Scientist: How does a nanobody grip a site made mostly of loops, where exposed backbone and small side chains lie among charged and greasy ones? The target is a GFA family protein from Lysobacter enzymogenes.

The target sequence is MRTSLARNDVTESAIRGTCHCGTVEIVLATFPSTITECNCSLCRRYGVLWAYVEADQVLELPDPGLTDAYAWNGQNVDFLRCRDCGCITHWVPRKKGRTSRGINARIFDPELVAQSKRIFRDGANK

The starting nanobody, numbered sequentially along its chain, is DVQLVESGGGLVQPGGSLRLSCAASESDFSRFAMAWYRQGPGEQRELVAVIYIRGATKYADSVKGRFTISRDNAKNMVYLLMSNLRPEDTAVYYCNRRAGEPWGQGTQVTVSS

This is the structural model for those sequences.
Amino acid sequence: MRTSLARNDVTESAIRGTCHCGTVEIVLATFPSTITECNCSLCRRYGVLWAYVEADQVLELPDPGLTDAYAWNGQNVDFLRCRDCGCITHWVPRKKGRTSRGINARIFDPELVAQSKRIFRDGANK
Amino acid sequence: DVQLVESGGGLVQPGGSLRLSCAASESDFSRFAMAWYRQGPGEQRELVAVIYIRGATKYADSVKGRFTISRDNAKNMVYLLMSNLRPEDTAVYYCNRRAGEPWGQGTQVTVSS
Repeated sequence: MRTSLARNDVTESAIRGTCHCGTVEIVLATFPSTITECNCSLCRRYGVLWAYVEADQVLELPDPGLTDAYAWNGQNVDFLRCRDCGCITHWVPRKKGRTSRGINARIFDPELVAQSKRIFRDGANK
Repeated sequence: DVQLVESGGGLVQPGGSLRLSCAASESDFSRFAMAWYRQGPGEQRELVAVIYIRGATKYADSVKGRFTISRDNAKNMVYLLMSNLRPEDTAVYYCNRRAGEPWGQGTQVTVSS
């Protein structure tokens, strides 16, 4: 189950999200109980709800060649989108050693998003 | 309901070959990464092969070198050519878009002496 395409899904616990066209798939061990809406310049234009997770909760991320990156505001993270359909999927930190990830919660089942507590972050006024 | 129809399965001896086909009349496969999955008796469904929109392919380690996924966008078809089949390849095979669409009925492949 830990080899490349042998993404053996332990279906009872693994949570899968995909972009619209299926090129990008992200697999989480559990879905976070909170999701964050940020109103900063970039996030409001993306329309994304962020699920913040640590790397050890991410069972699978897409191969780098399947996404395009955008770096903004101090270039602390790469914001990634499906190179085929354009869906915003996640961000990863640029600095080595950082293990946090932001995942677009909306690529998962809407029921999961509906069950999570929505937190507002006022990124526009920092 | 849009349904994916898998075909081409059957009974084959070890070392044999089969070619599976996947069709749908109402889905434009060219806009999606497409995949073959399989599920053996009492097992969970597992990913076998992926073909991406731009044509790149990826395979499970257990089938690498023996299976070939391909697509014909003009005919809206996806194929899985299986060679050098082994008893552990026995399963129901399904094709699907990776975006979580409903599963078809699949096609049974049985590799038996």

Colleague: It has to match shape and charge while replacing the hydrogen bonds that buried groups would otherwise make with water. All the structures and binding outcomes here are computer predictions, not measurements.

Scientist: In the first trial, is the Lys58Arg/Arg98Val variant a stronger or weaker binder than the starting design?

Colleague: Much weaker, by prediction. Lys58 in CDR2 forms a salt bridge with the target's Asp63, and Arg98 in CDR3 forms one with its Glu25. Valine cannot pair with a carboxylate, while arginine keeps lysine's charge but changes its shape. The variant has no reliable placement, and either mutation could be responsible.

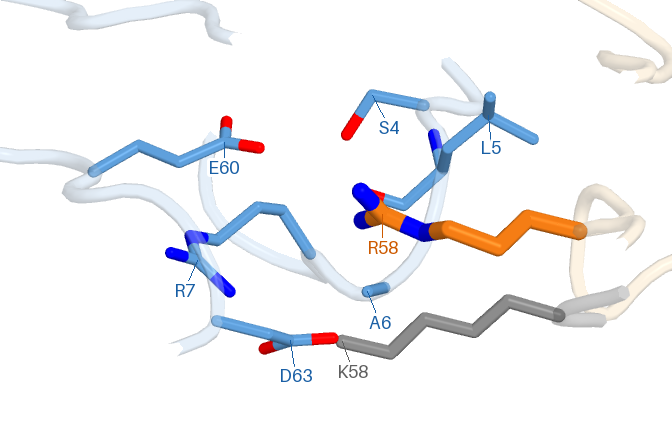
Lys58Arg near the target's Leu5 and Asp63, with the old side chain gray, the new one orange and target residues blue. Here and below, any dashes link polar atoms that lie close in one sampled model; some don't hold up in repeat predictions, and the text doesn't count them.

Scientist: Does binding get worse or better with Arg54Thr?

Colleague: Far worse, most likely. Arg54 in CDR2 bridges to the target's Asp84, and it lies against the target's Arg83 and hydrogen bonds to that residue's backbone, despite their like charges. Threonine presumably lacks the reach and charge to substitute, and no convincing complex emerges.

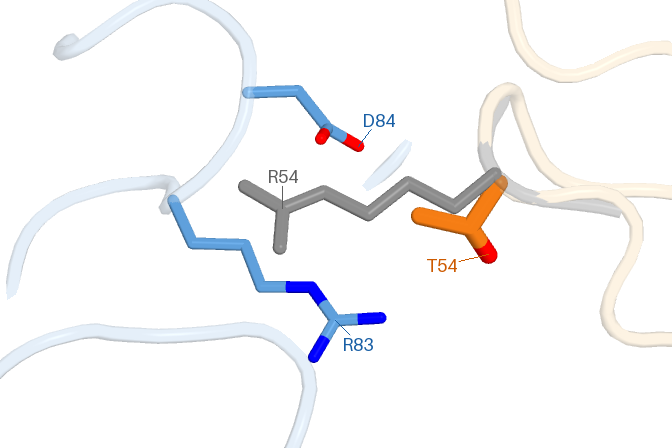
Arg54Thr laid onto the earlier pose, beside the target's Arg83 and Asp84.

Scientist: Is binding preserved with Arg54Val?

Colleague: No, it's predicted to fall sharply, again without a dependable pose. Valine removes the repulsion from the target's Arg83, but it also gives up the salt bridge and hydrogen bond, apparently a poor exchange.

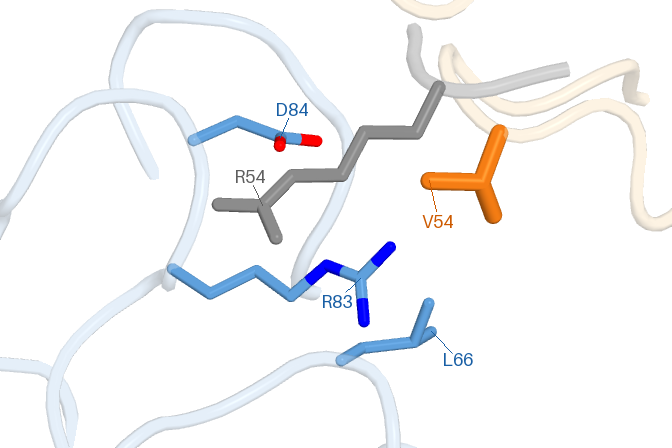
Arg54Val with the target's Leu66, Arg83 and Asp84.

Scientist: Could Tyr52Asn/Arg54Lys weaken the interaction?

Colleague: Yes, it likely weakens it greatly. Tyr52 in CDR2 rests against the target's Thr23 and Leu66, and asparagine offers much less nonpolar surface. Lysine keeps the charge at 54 but lacks arginine's flat array of hydrogen bond donors. The docking becomes uncertain, and the two effects can't be separated.

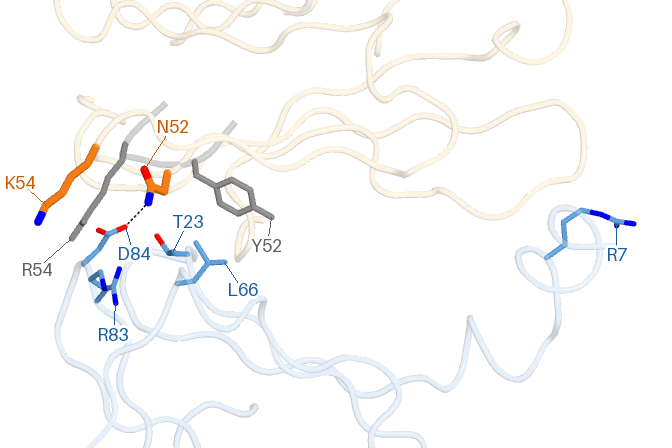
Tyr52Asn/Arg54Lys among the target's Thr23, Leu66, Arg83 and Asp84.

Scientist: Is Tyr59His an upgrade over the running best?

Colleague: No, it's predicted to be a sideways move. Tyr59 in CDR2 only grazes the target's Leu5. Histidine makes no lasting contact, and Lys58 also leaves that leucine, which suggests these touches matter little. The starting design stays the running best.

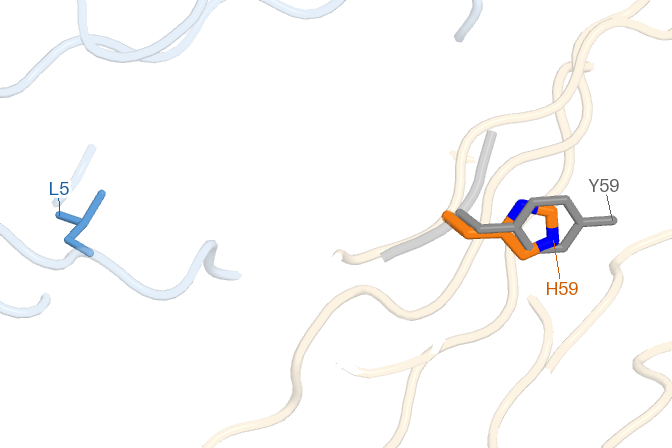
Tyr59His near the target's Leu5.

Scientist: If Val50Trp/Arg54Glu were built, would it beat the running best?

Colleague: Probably not; it would fall far short. Val50 in CDR2 just brushes the target's Leu5, and tryptophan adds considerable bulk there. Glutamate at 54 would face the target's Asp84 with the same charge. Either could explain why the model finds no trustworthy pose.

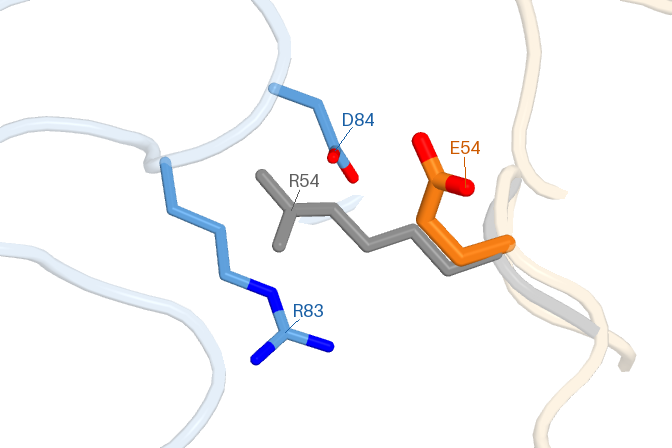
Arg54Glu laid onto the earlier pose, next to the target's Arg83 and Asp84.

Scientist: Is the Ile53Thr/Ala99Gly variant stronger or weaker?

Colleague: Much weaker in the prediction, with no settled binding mode. Ile53 in CDR2 nestles against the target's Cys21 and Asp84, while Ala99 in CDR3 skims the target's Thr18, Cys19, His20 and Gly22. Threonine reduces nonpolar surface and glycine may loosen CDR3, so both are suspects.

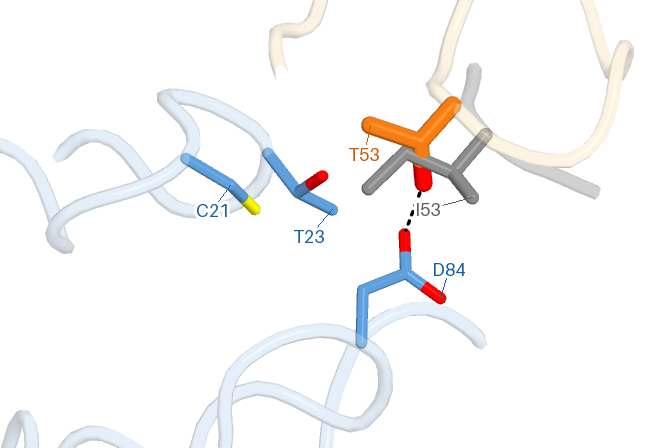
Ile53Thr with the target's Cys21, Thr23 and Asp84.

Scientist: Does binding get worse or better with Tyr52Leu?

Colleague: Worse, most likely. Leucine keeps contact with the target's Leu66 but loses its Thr23. The nanobody shifts, giving up Arg54's hydrogen bond, Lys58's salt bridge and the contact between framework Leu47 and the target's Leu5. The ring seems to help position the wider interface.

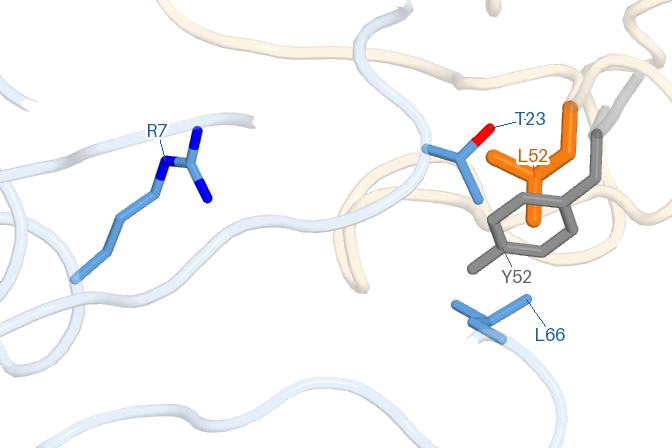
Tyr52Leu near the target's Thr23 and Leu66.

Scientist: Is binding preserved with Ile53Thr/Lys58Arg?

Colleague: No, it's expected to drop steeply, and the pose is unresolved. Ile53's fit against the target's Cys21 and Lys58's pairing with its Asp63 are both at stake. Each mutation has appeared before with a different partner, but neither has been isolated.

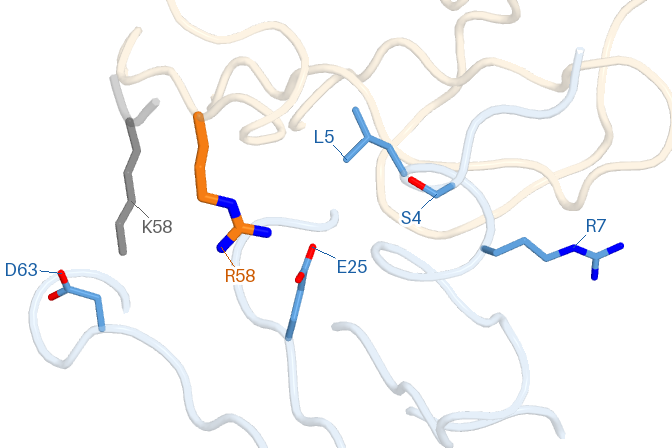
Lys58Arg with the target's Leu5, Arg7 and Asp63.

Scientist: Could Ile53Glu/Tyr59Ala weaken the interaction?

Colleague: Yes, it likely weakens it severely, leaving no credible complex. Glutamate puts a negative charge where isoleucine touched the target's Cys21 and acidic Asp84. That seems a likelier cause than losing Tyr59's faint contact, though the mutations come together.

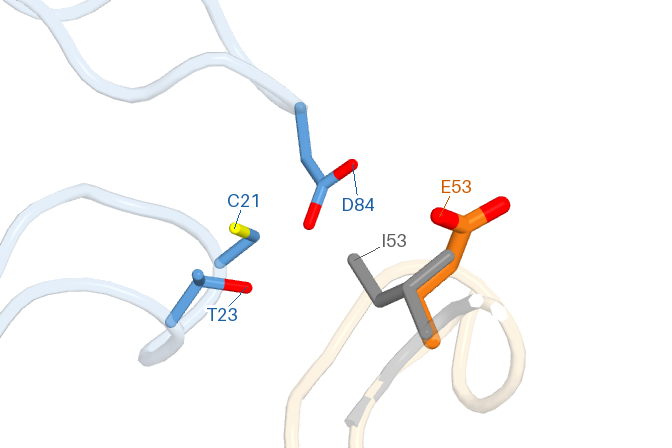
Ile53Glu laid onto the earlier pose, by the target's Cys21 and Asp84.

Scientist: Is Tyr59Met/Glu101Ser an upgrade?

Colleague: Yes, it's a predicted upgrade, and it becomes the running best. The contacts don't explain why. Met59 makes no persistent contact, nor does CDR3 position 101 before or after. Lys58 even loses its bridge to the target's Asp63, and Arg98 its contact with the target's Gly22.

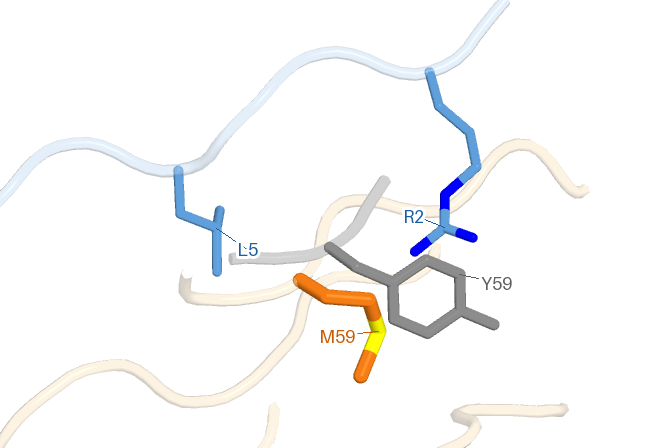
Tyr59Met near the target's Arg2 and Leu5.

Scientist: Would Tyr52Ile beat this new running best?

Colleague: Probably not; it would fall well short. Isoleucine still touches the target's Thr23, as tyrosine does here, but the pose moves and a backbone hydrogen bond between Arg98 and the target's Arg16 disappears. As with leucine, a branched aliphatic chain appears to be a poor substitute for the flat ring.

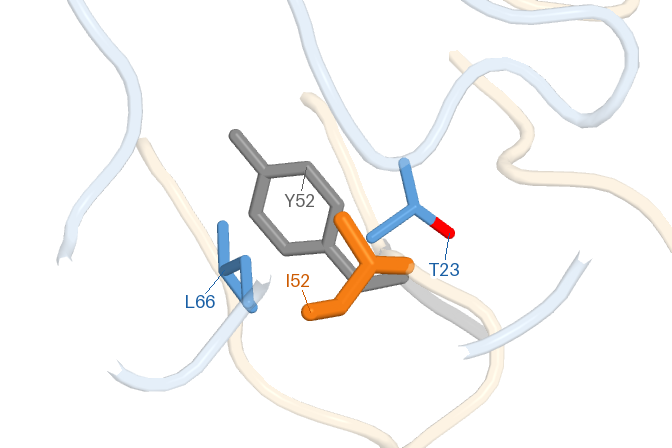
Tyr52Ile beside the target's Thr23 and Leu66.

Scientist: Is the Phe32Ala/Tyr52Gln variant stronger or weaker?

Colleague: Far weaker, as modelled. Phe32 in CDR1 covers the target's His20 and Cys21, and Tyr52 meets its Thr23. Removing both rings plausibly strips much of the packing around that loop, and no reliable pose remains. Phe32's own share is unknown.

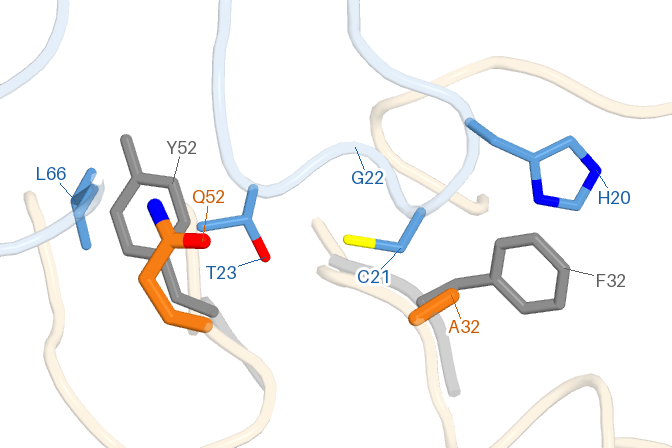
Phe32Ala/Tyr52Gln around the target's His20, Cys21, Gly22 and Thr23.

Scientist: Does binding get worse or better with Ala33Gly/Met59Phe?

Colleague: Worse, most likely. Glycine at 33 in CDR1 keeps the backbone-to-backbone hydrogen bond with the target's Cys21 but loses alanine's contact with its Gly22. Phe59, like methionine, makes no stable contact. The pose shifts, and Tyr52 gains a hydrogen bond to the target's Glu25 without making up the loss. The missing methyl may matter, though it isn't tested alone.

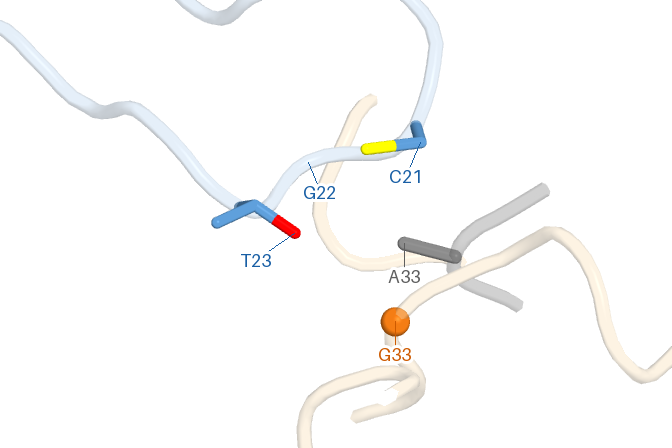
Ala33Gly against the target's Cys21, Gly22 and Thr23.

Scientist: Is binding preserved with Tyr52Leu/Arg54Ser?

Colleague: No, it's predicted to be reduced. Leucine hardly reaches the target's Thr23, and serine keeps none of arginine's contacts with its Arg83 and Asp84. A shifted complex does survive, and the drop is milder than in the earlier Arg54 trials, for reasons the contacts don't reveal.

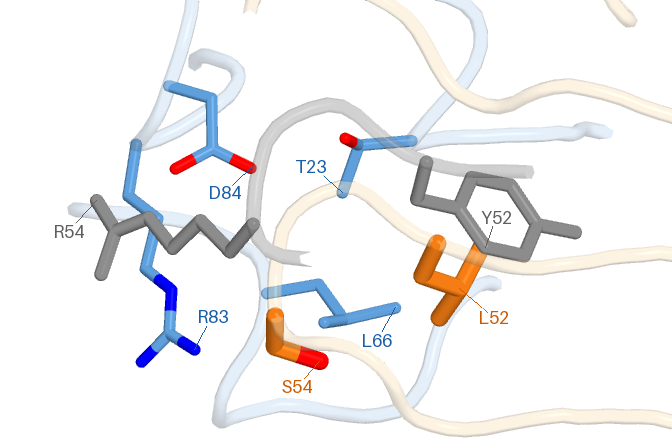
Tyr52Leu/Arg54Ser with the target's Thr23, Leu66, Arg83 and Asp84.

Scientist: Could Ala56Asp weaken the interaction?

Colleague: Unlikely; it should strengthen it, by prediction. Ala56 in CDR2 has no regular contact, whereas aspartate forms a salt bridge with the target's Arg83. That may also offset the repulsion between this arginine and the binder's Arg54. The pose adjusts, and Arg98 regains the target's Gly22. This single mutation is carried forward.

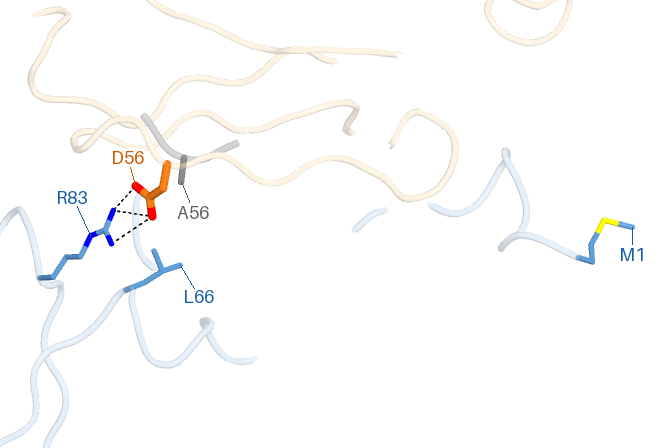
Ala56Asp near the target's Leu66 and Arg83.

Scientist: Is Tyr52Asn/Ile53Leu an upgrade?

Colleague: No, it's a large predicted downgrade, with no clear placement. Asparagine removes the ring from the target's Thr23 and Leu66, and leucine changes the shape presented to its Cys21 and Asp84. Since Tyr52 is already sensitive, this says little about leucine at 53.

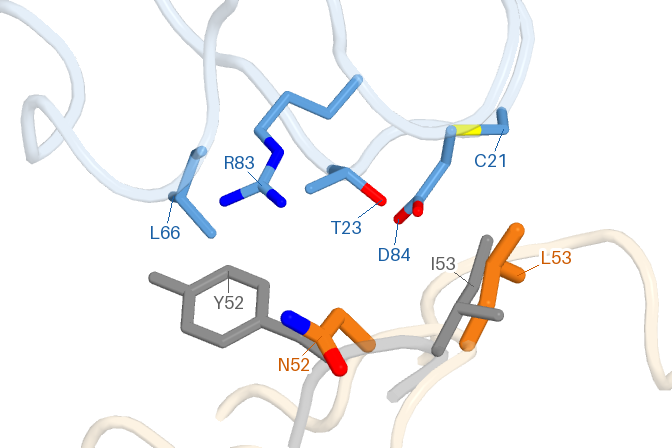
Tyr52Asn/Ile53Leu among the target's Cys21, Thr23, Leu66 and Asp84.

Scientist: If Met34Trp/Ala99Asn were built, would it beat the running best?

Colleague: Most likely, yes, and both mutations are kept. Where Ala99 only skimmed the target's loop, asparagine lies against the target's His20 and hydrogen bonds to its backbone. The pose shifts, and Arg98 leaves the target's Arg16, losing a hydrogen bond but also a like-charge encounter. Position 34 in CDR1 has no consistent contact with either residue. Asn99 is the more visible explanation, but Trp34 could help indirectly.

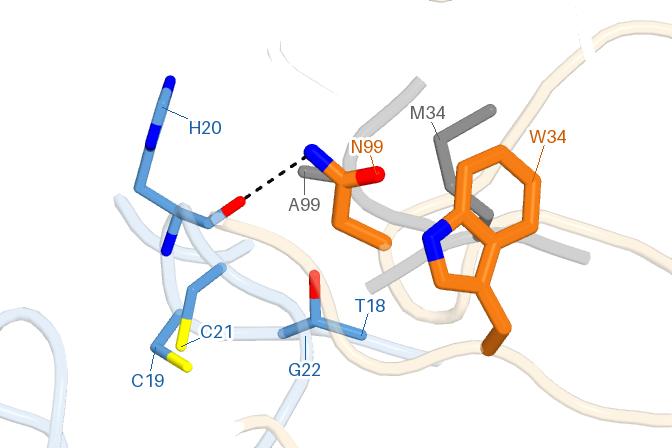
Met34Trp/Ala99Asn, with the target's Thr18, Cys19, His20, Cys21 and Gly22.

Scientist: Which design is best overall?

Colleague: That last one, which carries Met34Trp/Ala56Asp/Tyr59Met/Ala99Asn/Glu101Ser. It has a confidently modelled interface and is predicted to bind far better than the start.

Its sequence is DVQLVESGGGLVQPGGSLRLSCAASESDFSRFAWAWYRQGPGEQRELVAVIYIRGDTKMADSVKGRFTISRDNAKNMVYLLMSNLRPEDTAVYYCNRRNGSPWGQGTQVTVSS

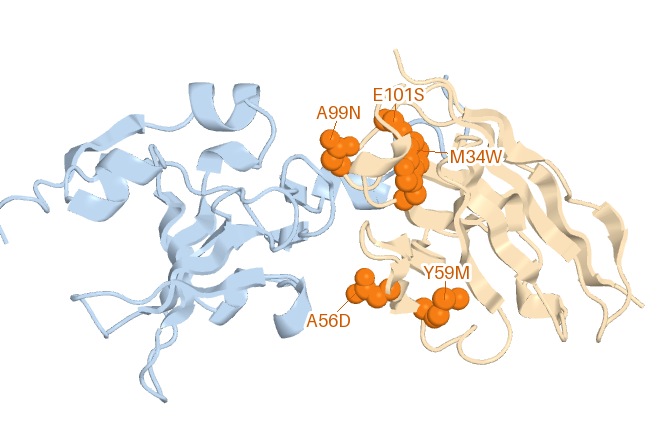
The final complex, with the target pale blue, the binder pale orange and side chains that differ from the start as orange spheres.

Scientist: So what does this target want from a binder?

Colleague: The predictions favor a close fit around the target's His20 to Thr23 loop. The binder supplies that with aromatic rings at 32 and 52, a nonpolar Ile53, a small Ala33 bonding backbone to backbone, and an Asn99 amide that meets exposed backbone. Around that core they favor complementary charges: the binder's Arg54 and Asp56 opposite the target's Asp84 and Arg83, and Arg98 opposite its Glu25. Lys58 pairs with the target's Asp63 again in the final model, though one gain comes without that bridge.

The clearest things to avoid are an aliphatic replacement for Tyr52 and a short, neutral one for Arg54. Polar residues at 53, acid near the target's Asp84 and trimming Phe32 or Ala33 also look unfavorable, although that evidence comes only from paired mutations.